# A nanobody against the histidine-rich loop of a bacterial cupin

A proline, set between a threonine and a cluster of histidines, marks the loop where this nanobody meets its target, a bacterial cupin domain-containing protein. All structures and binding effects described here are inferred by computation, not observed.

Target sequence: MAINDPFFASGDRDWTDTDPGVKRRIMVWREDMMMVEVTFEKGASGTPHAHHHVQSTYVVEGAFEVTIDGVTQVVEKGGAFLVAPNLVHGVKALAAGHLIDAFSPMREDFL

Starting nanobody, numbered sequentially along its chain: EVQLVESGGGLVQAGGSLRLSCVASGILSDDDNLAWYRQPPGNERDWVATIYQDRAMYADSVKGRFTVSRDNAKNTLYLQMNSLEPEDTATYYCWDPDRQIWGQGTLVTVSS

Here is the predicted structure of the unmutated complex.
């Protein structure tokens, strides 16, 4: 079930549809961390949600309106944000965009 | 297998109140994310509110007017809608983002 390959190349895995206009793809992981790629169509939103995993997110492309625990800021290409455990957070793509999420521990629910 | 069923929609006058319910066929826990979306006629589904544990987050358009809550003993998610406006007219959907399950929707019509 779990894949322990320390390397990931574009095209190794198919995309999973999540919210409308949002897709994700698991990159690399082990029990204590997981890296996930997420793409957004312009205007697409991830449903605000929470999880116990700490999350760091890097904006590869685009601009996102990011809300964490009720506080909203725009994060653009090259920017990042961090979500502490159990905080409700969500993103809205202001332009077509691309994020890298890192979770600790791994999002076992994605496997 | 979890199913979500919304109820409580109907016709209400502007300024009025309405409470929607969403009953889950499985057991709900505080670790479940549950959300409300709405789809105005001829438009996309818009996020309304999410609840996780005792924390809730709301779309700006509904803050101060709508309240989301849950009763895990009844496996039910609620949306209390106050000070309703005609622009709140929509089909309201319950959404479980973790399981990717939509309810079938309940229609709310707010007359002027």
């Amino acid at each position: 079930m779990a894949i322990n390959d320390p390397f990931f190349a574009s095209g190794d895995r198919d995309w999973t549809d999540t919210d409308p206009g949002v897709k994700r793809r698991i990159m690399v992981w082990r029990e204590d961390m997981m890296m996930v790629e997420v793409t957004f169509e312009k205007g697409a939103s991830g449903t605000p949600h929470a999880h116990h995993h700490v999350q760091s997110t890097y904006v590869v492309e685009g601009a996102f309106e990011v809300t964490i625990d009720g506080v909203t800021q725009v994060v653009e290409k090259g920017g990042a944000f961090l979500v502490a455990p159990n905080l409700v957070h969500g993103v809205k793509a202001l332009a077509a965009g691309h994020l890298i999420d890192a979770f600790s521990p791994m999002r076992e629910d994605f496997l | 297998e979890v199913q979500l069923v919304e109820s409580g929609g109907g016709l209400v006058q502007a300024g009025g109140s309405l409470r929607l319910s969403c009953v889950a066929s499985g057991i709900l826990s505080d670790d479940d994310n549950l959300a409300w979306y709405r789809q105005p006629p001829g438009n996309e589904r818009d996020w309304v509110a999410t609840i996780y544990q005792d924390r809730a987050m709301y779309a700006d358009s509904v803050k101060g007017r709508f309240t989301v809550s849950r009763d895990n003993a009844k496996n039910t998610l609620y949306l209390q809608m106050n000070s309703l406006e005609p622009e709140d007219t929509a089909t309201y959907y319950c959404w479980d983002p973790d399981r990717q399950i939509w309810g079938q929707g309940t229609l709310v019509t707010v007359s002027s």

The proline, target Pro48, initially lies against binder Trp47, Thr50 and Met57. Beside it, target Thr47 meets binder Tyr37, Trp95 and Pro97, while binder Asn33 and Tyr52 reach target His49 and Ala50, respectively. Each round mutates the best design so far and is judged against it.

## CDR1 and CDR2 along the loop backbone

In round 1, the predicted affinity of the Asn33Tyr and Thr50Trp variant declines. The original Asn33 and Thr50 hydrogen-bond to the backbone of target Ala50 and Pro48, respectively. The variant has no reliable pose; aromatic rings may be too bulky so close to the backbone, though neither can be blamed alone.

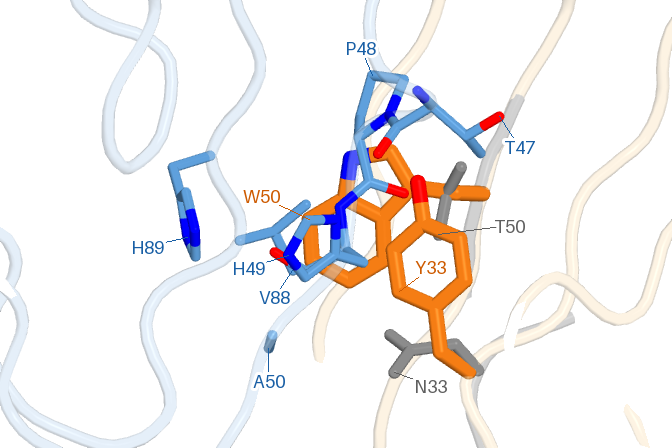
Asn33Tyr and Thr50Trp, laid onto the earlier pose, with old side chains gray, new ones orange and target residues, including Pro48, His49 and Ala50, blue. Throughout, dashed lines are the polar contacts of just the one model drawn; the discussion ignores those that don't recur across predictions.

Round 2 pairs Asn33Gln with Tyr52Trp, and the model says the interface weakens. Glutamine holds the amide farther out, and tryptophan enlarges a ring that rests on target Ala50 and Asn86. Either could upset the fit, but the variant's placement is uncertain.

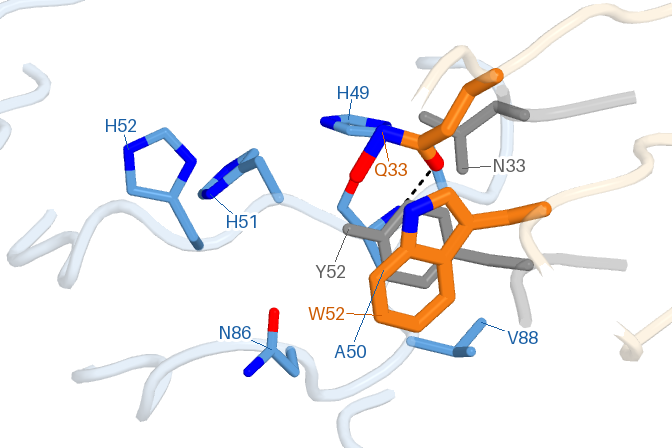
Asn33Gln and Tyr52Trp near target His49, Ala50 and Asn86.

In round 3, Asn33Val and Pro97Arg render the modelled binder less sticky. Valine has no side-chain group to bond with target Ala50, while arginine puts a long, charged chain where proline touches target Thr47. No dependable pose emerges to distinguish these explanations.

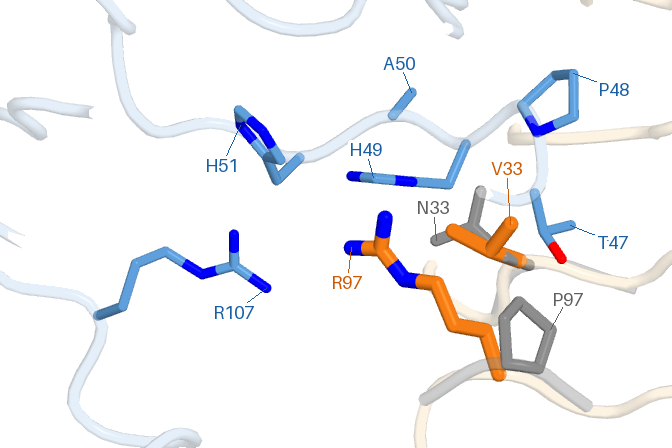
Asn33Val and Pro97Arg, laid onto the earlier pose, near target Thr47, His49, Ala50 and Arg107.

With Thr50Arg installed in round 4, the nanobody is expected to be an inferior binder. Threonine both rests on target Pro48 and bonds to its backbone. Arginine probably cannot reproduce that short-range arrangement, and the complex is no longer predicted with confidence.

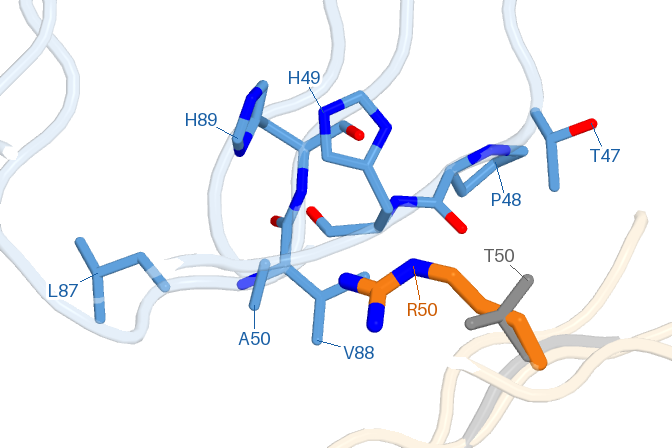
Thr50Arg, laid onto the earlier pose, near target Pro48, His49 and Val88.

For the Asn33Asp variant of round 5, computed affinity declines. Aspartate has nearly the shape of asparagine, but it is charged and its side chain donates no hydrogen bond. The backbone of target Ala50 may therefore need a donor, although the pose is too uncertain to confirm this.

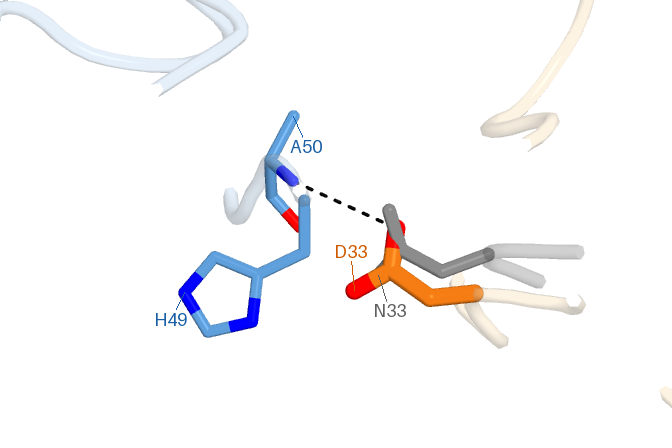
Asn33Asp beside target His49 and Ala50.

In round 6, the model indicates that Asn33Leu weakens the interface. Leucine could in principle lie against target His49, but it cannot supply the side-chain bond to target Ala50, and no clear binding mode appears. Similar size seems insufficient, and the starting nanobody remains the best design so far.

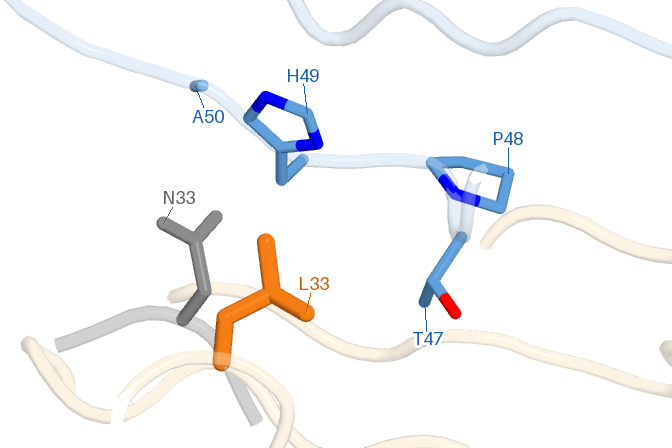
Asn33Leu beside target Thr47, Pro48, His49 and Ala50.

Round 7 combines Thr50His and Tyr52Thr, making the binder less sticky in the prediction. A ring replaces the small hydroxyl-bearing side chain at target Pro48, while the ring covering target Ala50 and Asn86 disappears. Without a trustworthy pose, either remains a plausible cause.

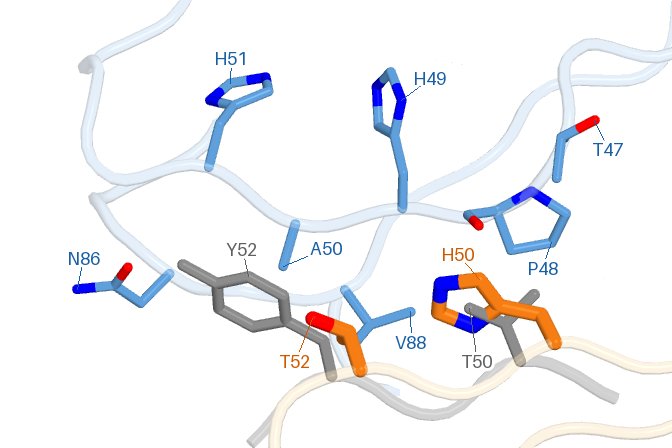
Thr50His and Tyr52Thr near target Pro48, Ala50 and Asn86.

## CDR3 and the flanks of the loop

With Gln100Leu installed in round 8, the nanobody is predicted to be a superior binder. Glutamine only grazes target Asp17 and Thr18, whereas leucine settles against Thr18, whose methyl group plausibly suits a nonpolar partner. Binder Trp95 also gains contact with that threonine, binder Trp102 meets target Pro20, and binder Asp98 forms a salt bridge with target Arg107. These gains apparently outweigh the lost packing of binder Tyr52 on target Asn86 and binder Met57 on target Thr67. The mutation is carried forward.

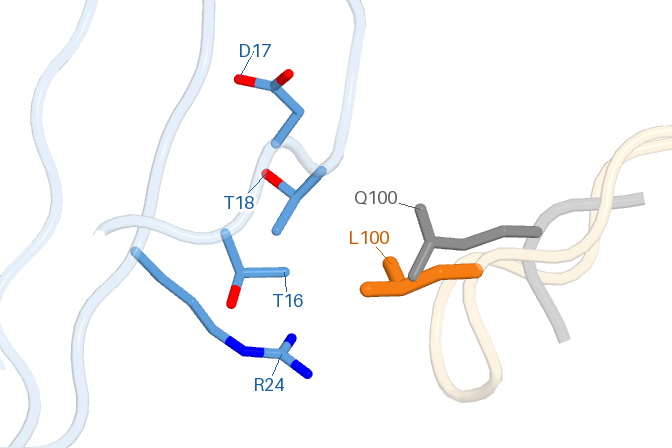
Gln100Leu beside target Thr16, Asp17, Thr18 and Arg24.

For the Met57Val variant of round 9, predicted affinity improves. This CDR2 methionine touches target Pro48 and Val88, while valine retains only Val88. The contacts alone do not explain the gain, though a short, branched side chain may lose less freedom on binding. Val57 is kept.

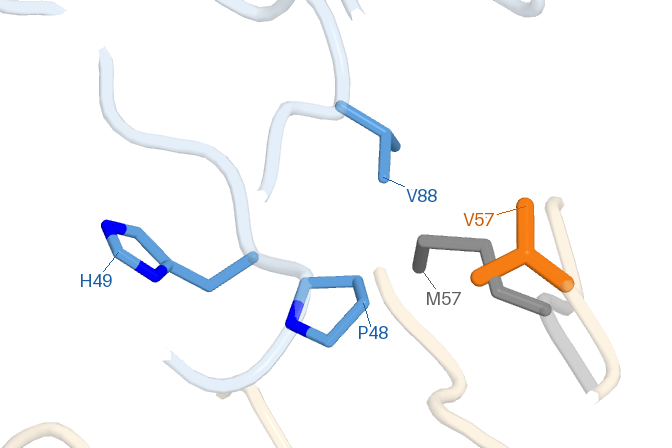
Met57Val near target Pro48, His49 and Val88.

Round 10 introduces Ala35Val and Tyr52Gly, which the model says greatly weaken the interface. Valine reaches target Thr47, but glycine gives up tyrosine's packing on target Ala50 and the hydrogen bond it now makes to target Asn86. Despite new framework contacts, binder Trp95 loses its hydrogen bonds to target Asp19 and Thr47, and binder Pro97 leaves Thr47. Both the missing ring and crowding near the threonine could contribute.

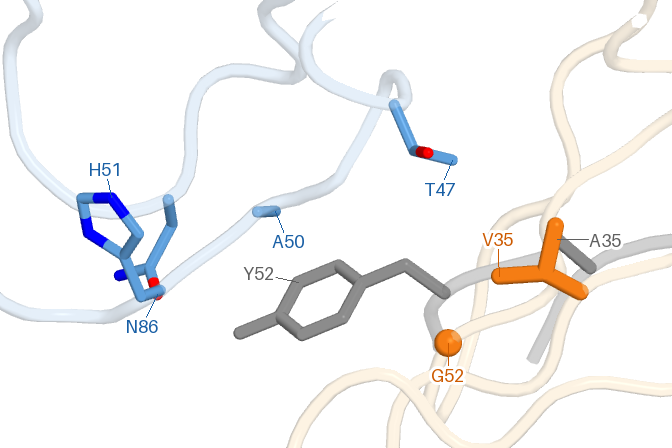
Ala35Val and Tyr52Gly with target Thr47, Ala50, His51 and Asn86.

In round 11, Pro97Ile and Asp98Asn render the modelled binder stickier. Isoleucine preserves proline's contact with target Thr47. Asp98 pairs with target Arg107 but also sits near the like-charged target Asp109; asparagine surrenders the salt bridge and hydrogen-bonds to Asp109 instead. Relief of repulsion is a reasonable explanation, though neither mutation is tested alone. Binder Trp47 gains packing on target Thr47, while binder Trp95 loses its hydrogen bonds to target Asp19 and Thr47, which thus appear dispensable. Both mutations are retained.

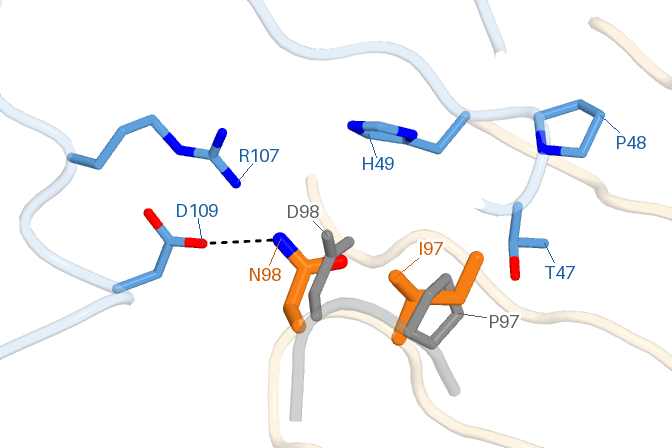
Pro97Ile and Asp98Asn near target Thr47, Arg107 and Asp109.

## The centre and rim of the interface

With Asn33Thr installed in round 12, the nanobody is expected to bind less well. Threonine, like asparagine, touches target His49 and bonds to the backbone of target Ala50, so the contacts do not account for the decline. Asn33 stays.

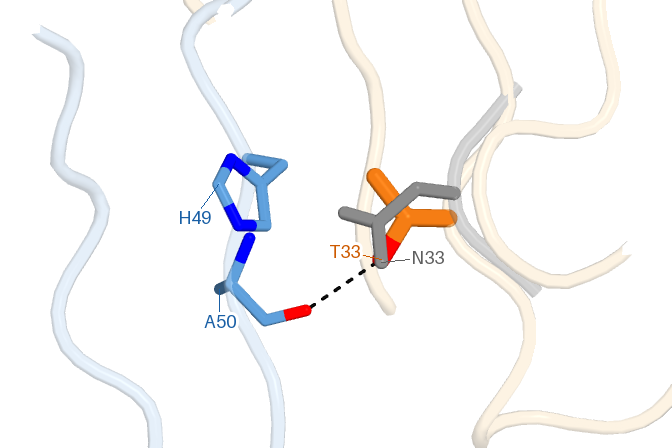
Asn33Thr beside target His49 and Ala50.

For the Arg55Ser variant of round 13, computed affinity holds about steady. This CDR2 arginine, initially paired with target Asp69, now bonds to the backbone of target Asn86. Serine makes no lasting contact, suggesting that the bond is worth little. The best design so far is unchanged.

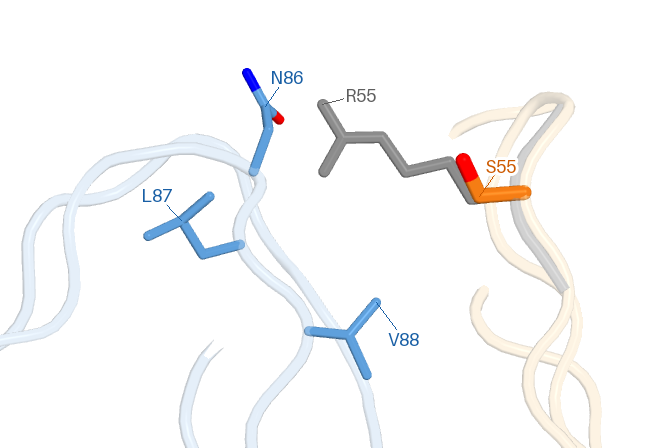
Arg55Ser near target Asn86, Leu87 and Val88.

According to the model, Val57Leu and Leu100Thr in round 14 severely weaken the interface. The first lengthens the side chain against target Val88, and the second offers target Thr18 a smaller, more polar partner. The variant cannot be placed reliably, and the damage cannot be assigned to either mutation.

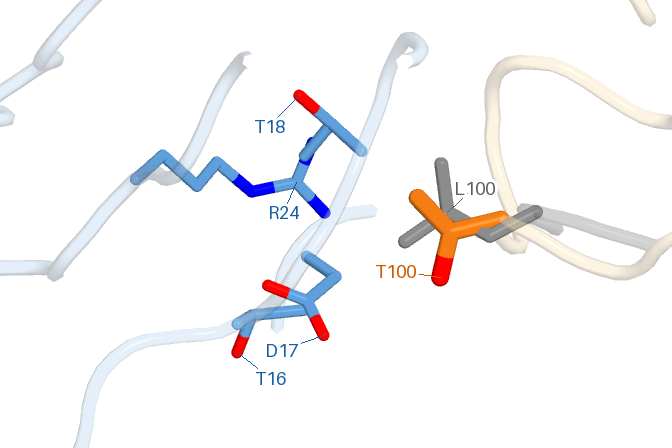
Leu100Thr beside target Thr16, Asp17, Thr18 and Arg24.

In round 15, Arg55His and Leu100Pro are predicted to leave the binder far less sticky. The replaced residues contact target Asn86 and Thr18, respectively, and the new pose is uncertain. Since position 55 tolerates serine, suspicion falls on proline, which removes leucine's reach and constrains the CDR3 backbone, but histidine is not tested separately.

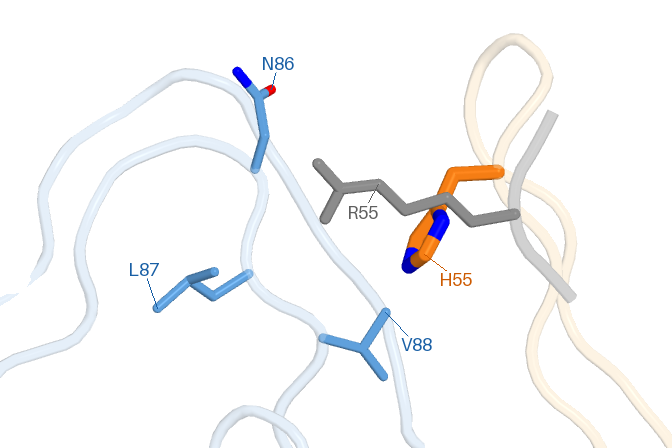
Arg55His near target Asn86, Leu87 and Val88.

With Ala35Phe installed in round 16, the nanobody is expected to be a markedly inferior binder. This CDR1 alanine scarcely reaches target Thr47, whereas phenylalanine presses on both Thr47 and His49. Meanwhile, binder Trp95 and Ile97 lose their packing on that threonine, and binder Asn98 loses its bond to target Asp109. The ring seems to gain its contacts by displacing CDR3, and Ala35 stays.

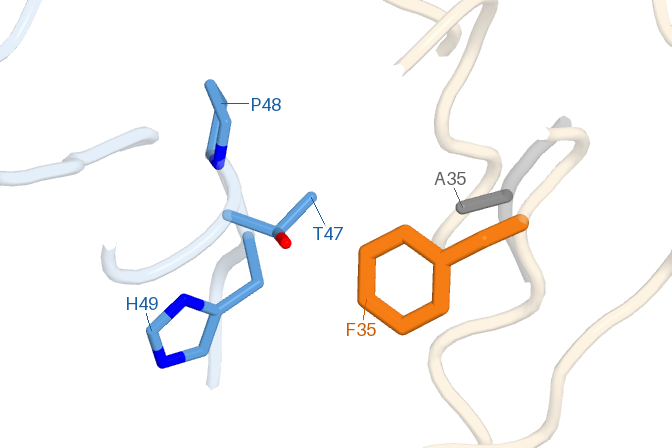
Ala35Phe beside target Thr47, Pro48 and His49.

For the Arg55Val variant of round 17, predicted affinity is essentially unchanged. Valine forfeits the backbone bond to target Asn86 and merely brushes target Val88. As with serine, the result suggests a permissive rim position, and arginine remains.

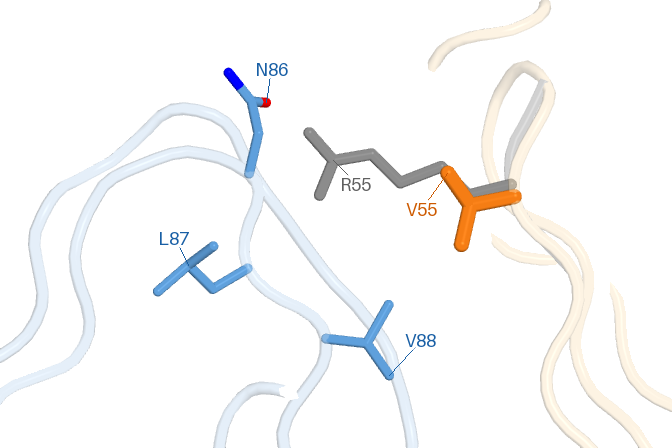
Arg55Val near target Asn86, Leu87 and Val88.

Round 18 brings Asp32Asn and Tyr52Arg, which the model says strengthen the interface. Position 32 has no persistent target contact before or after. Arginine reproduces tyrosine's current role, lying along target Ala50 and His51 and hydrogen-bonding to target Asn86. The contacts thus leave the gain unexplained; both mutations make the binder more positive, which might suit a site containing several aspartates. Both are kept.

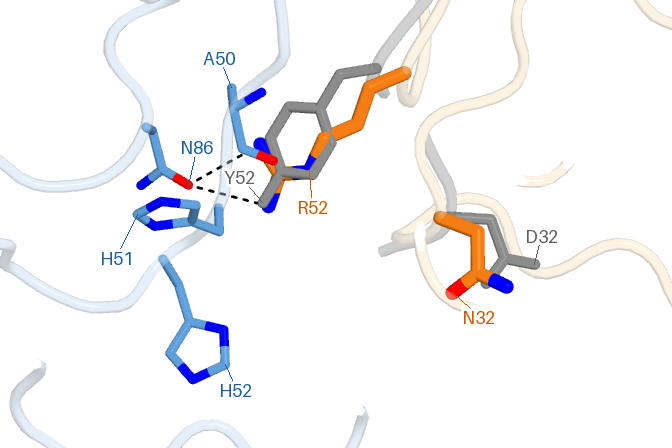
Asp32Asn and Tyr52Arg with target Ala50, His51, His52 and Asn86.

## The interface as a whole

The best design overall carries Asp32Asn, Tyr52Arg, Met57Val, Pro97Ile, Asp98Asn and Gln100Leu. It is predicted to bind far better than the starting nanobody, with a confidently modelled interface.

Final sequence: EVQLVESGGGLVQAGGSLRLSCVASGILSDDNNLAWYRQPPGNERDWVATIRQDRAVYADSVKGRFTVSRDNAKNTLYLQMNSLEPEDTATYYCWDINRLIWGQGTLVTVSS

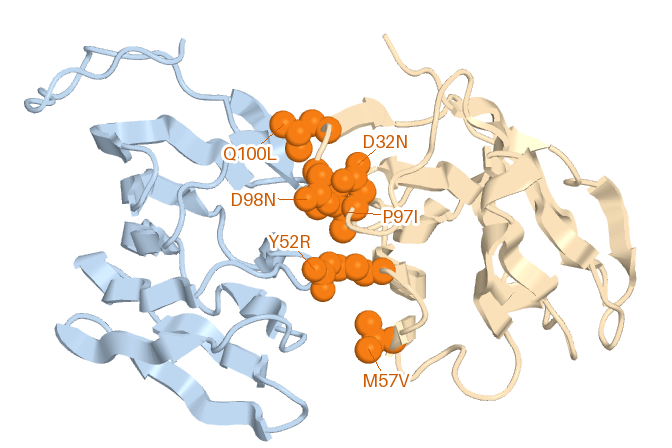
The final complex, with the target pale blue, the binder pale orange and side chains that differ from the start as orange spheres.

The predictions favor a binder that meets the backbone of target Pro48 and Ala50 with short polar side chains, Thr50 and Asn33. Around these, binder Tyr37, Trp47, Trp95 and Ile97 enclose target Thr47. On the flanks, they favor nonpolar packing: Leu100 on target Thr18, Trp102 on target Pro20 and a compact Val57 on target Val88. Binder position 52 appears to need a long side chain that can both pack and hydrogen-bond, as tyrosine and arginine do. Neutral Asn98 is favored near target Asp109, at least alongside Ile97, while binder position 55 accepts serine or valine with little effect.

The same predictions argue against replacing binder Asn33, even conservatively, and against adding bulk at binder positions 35 and 50. Shortening the side chains at binder positions 52 and 100 also looks unfavorable, although that evidence comes only from paired mutations.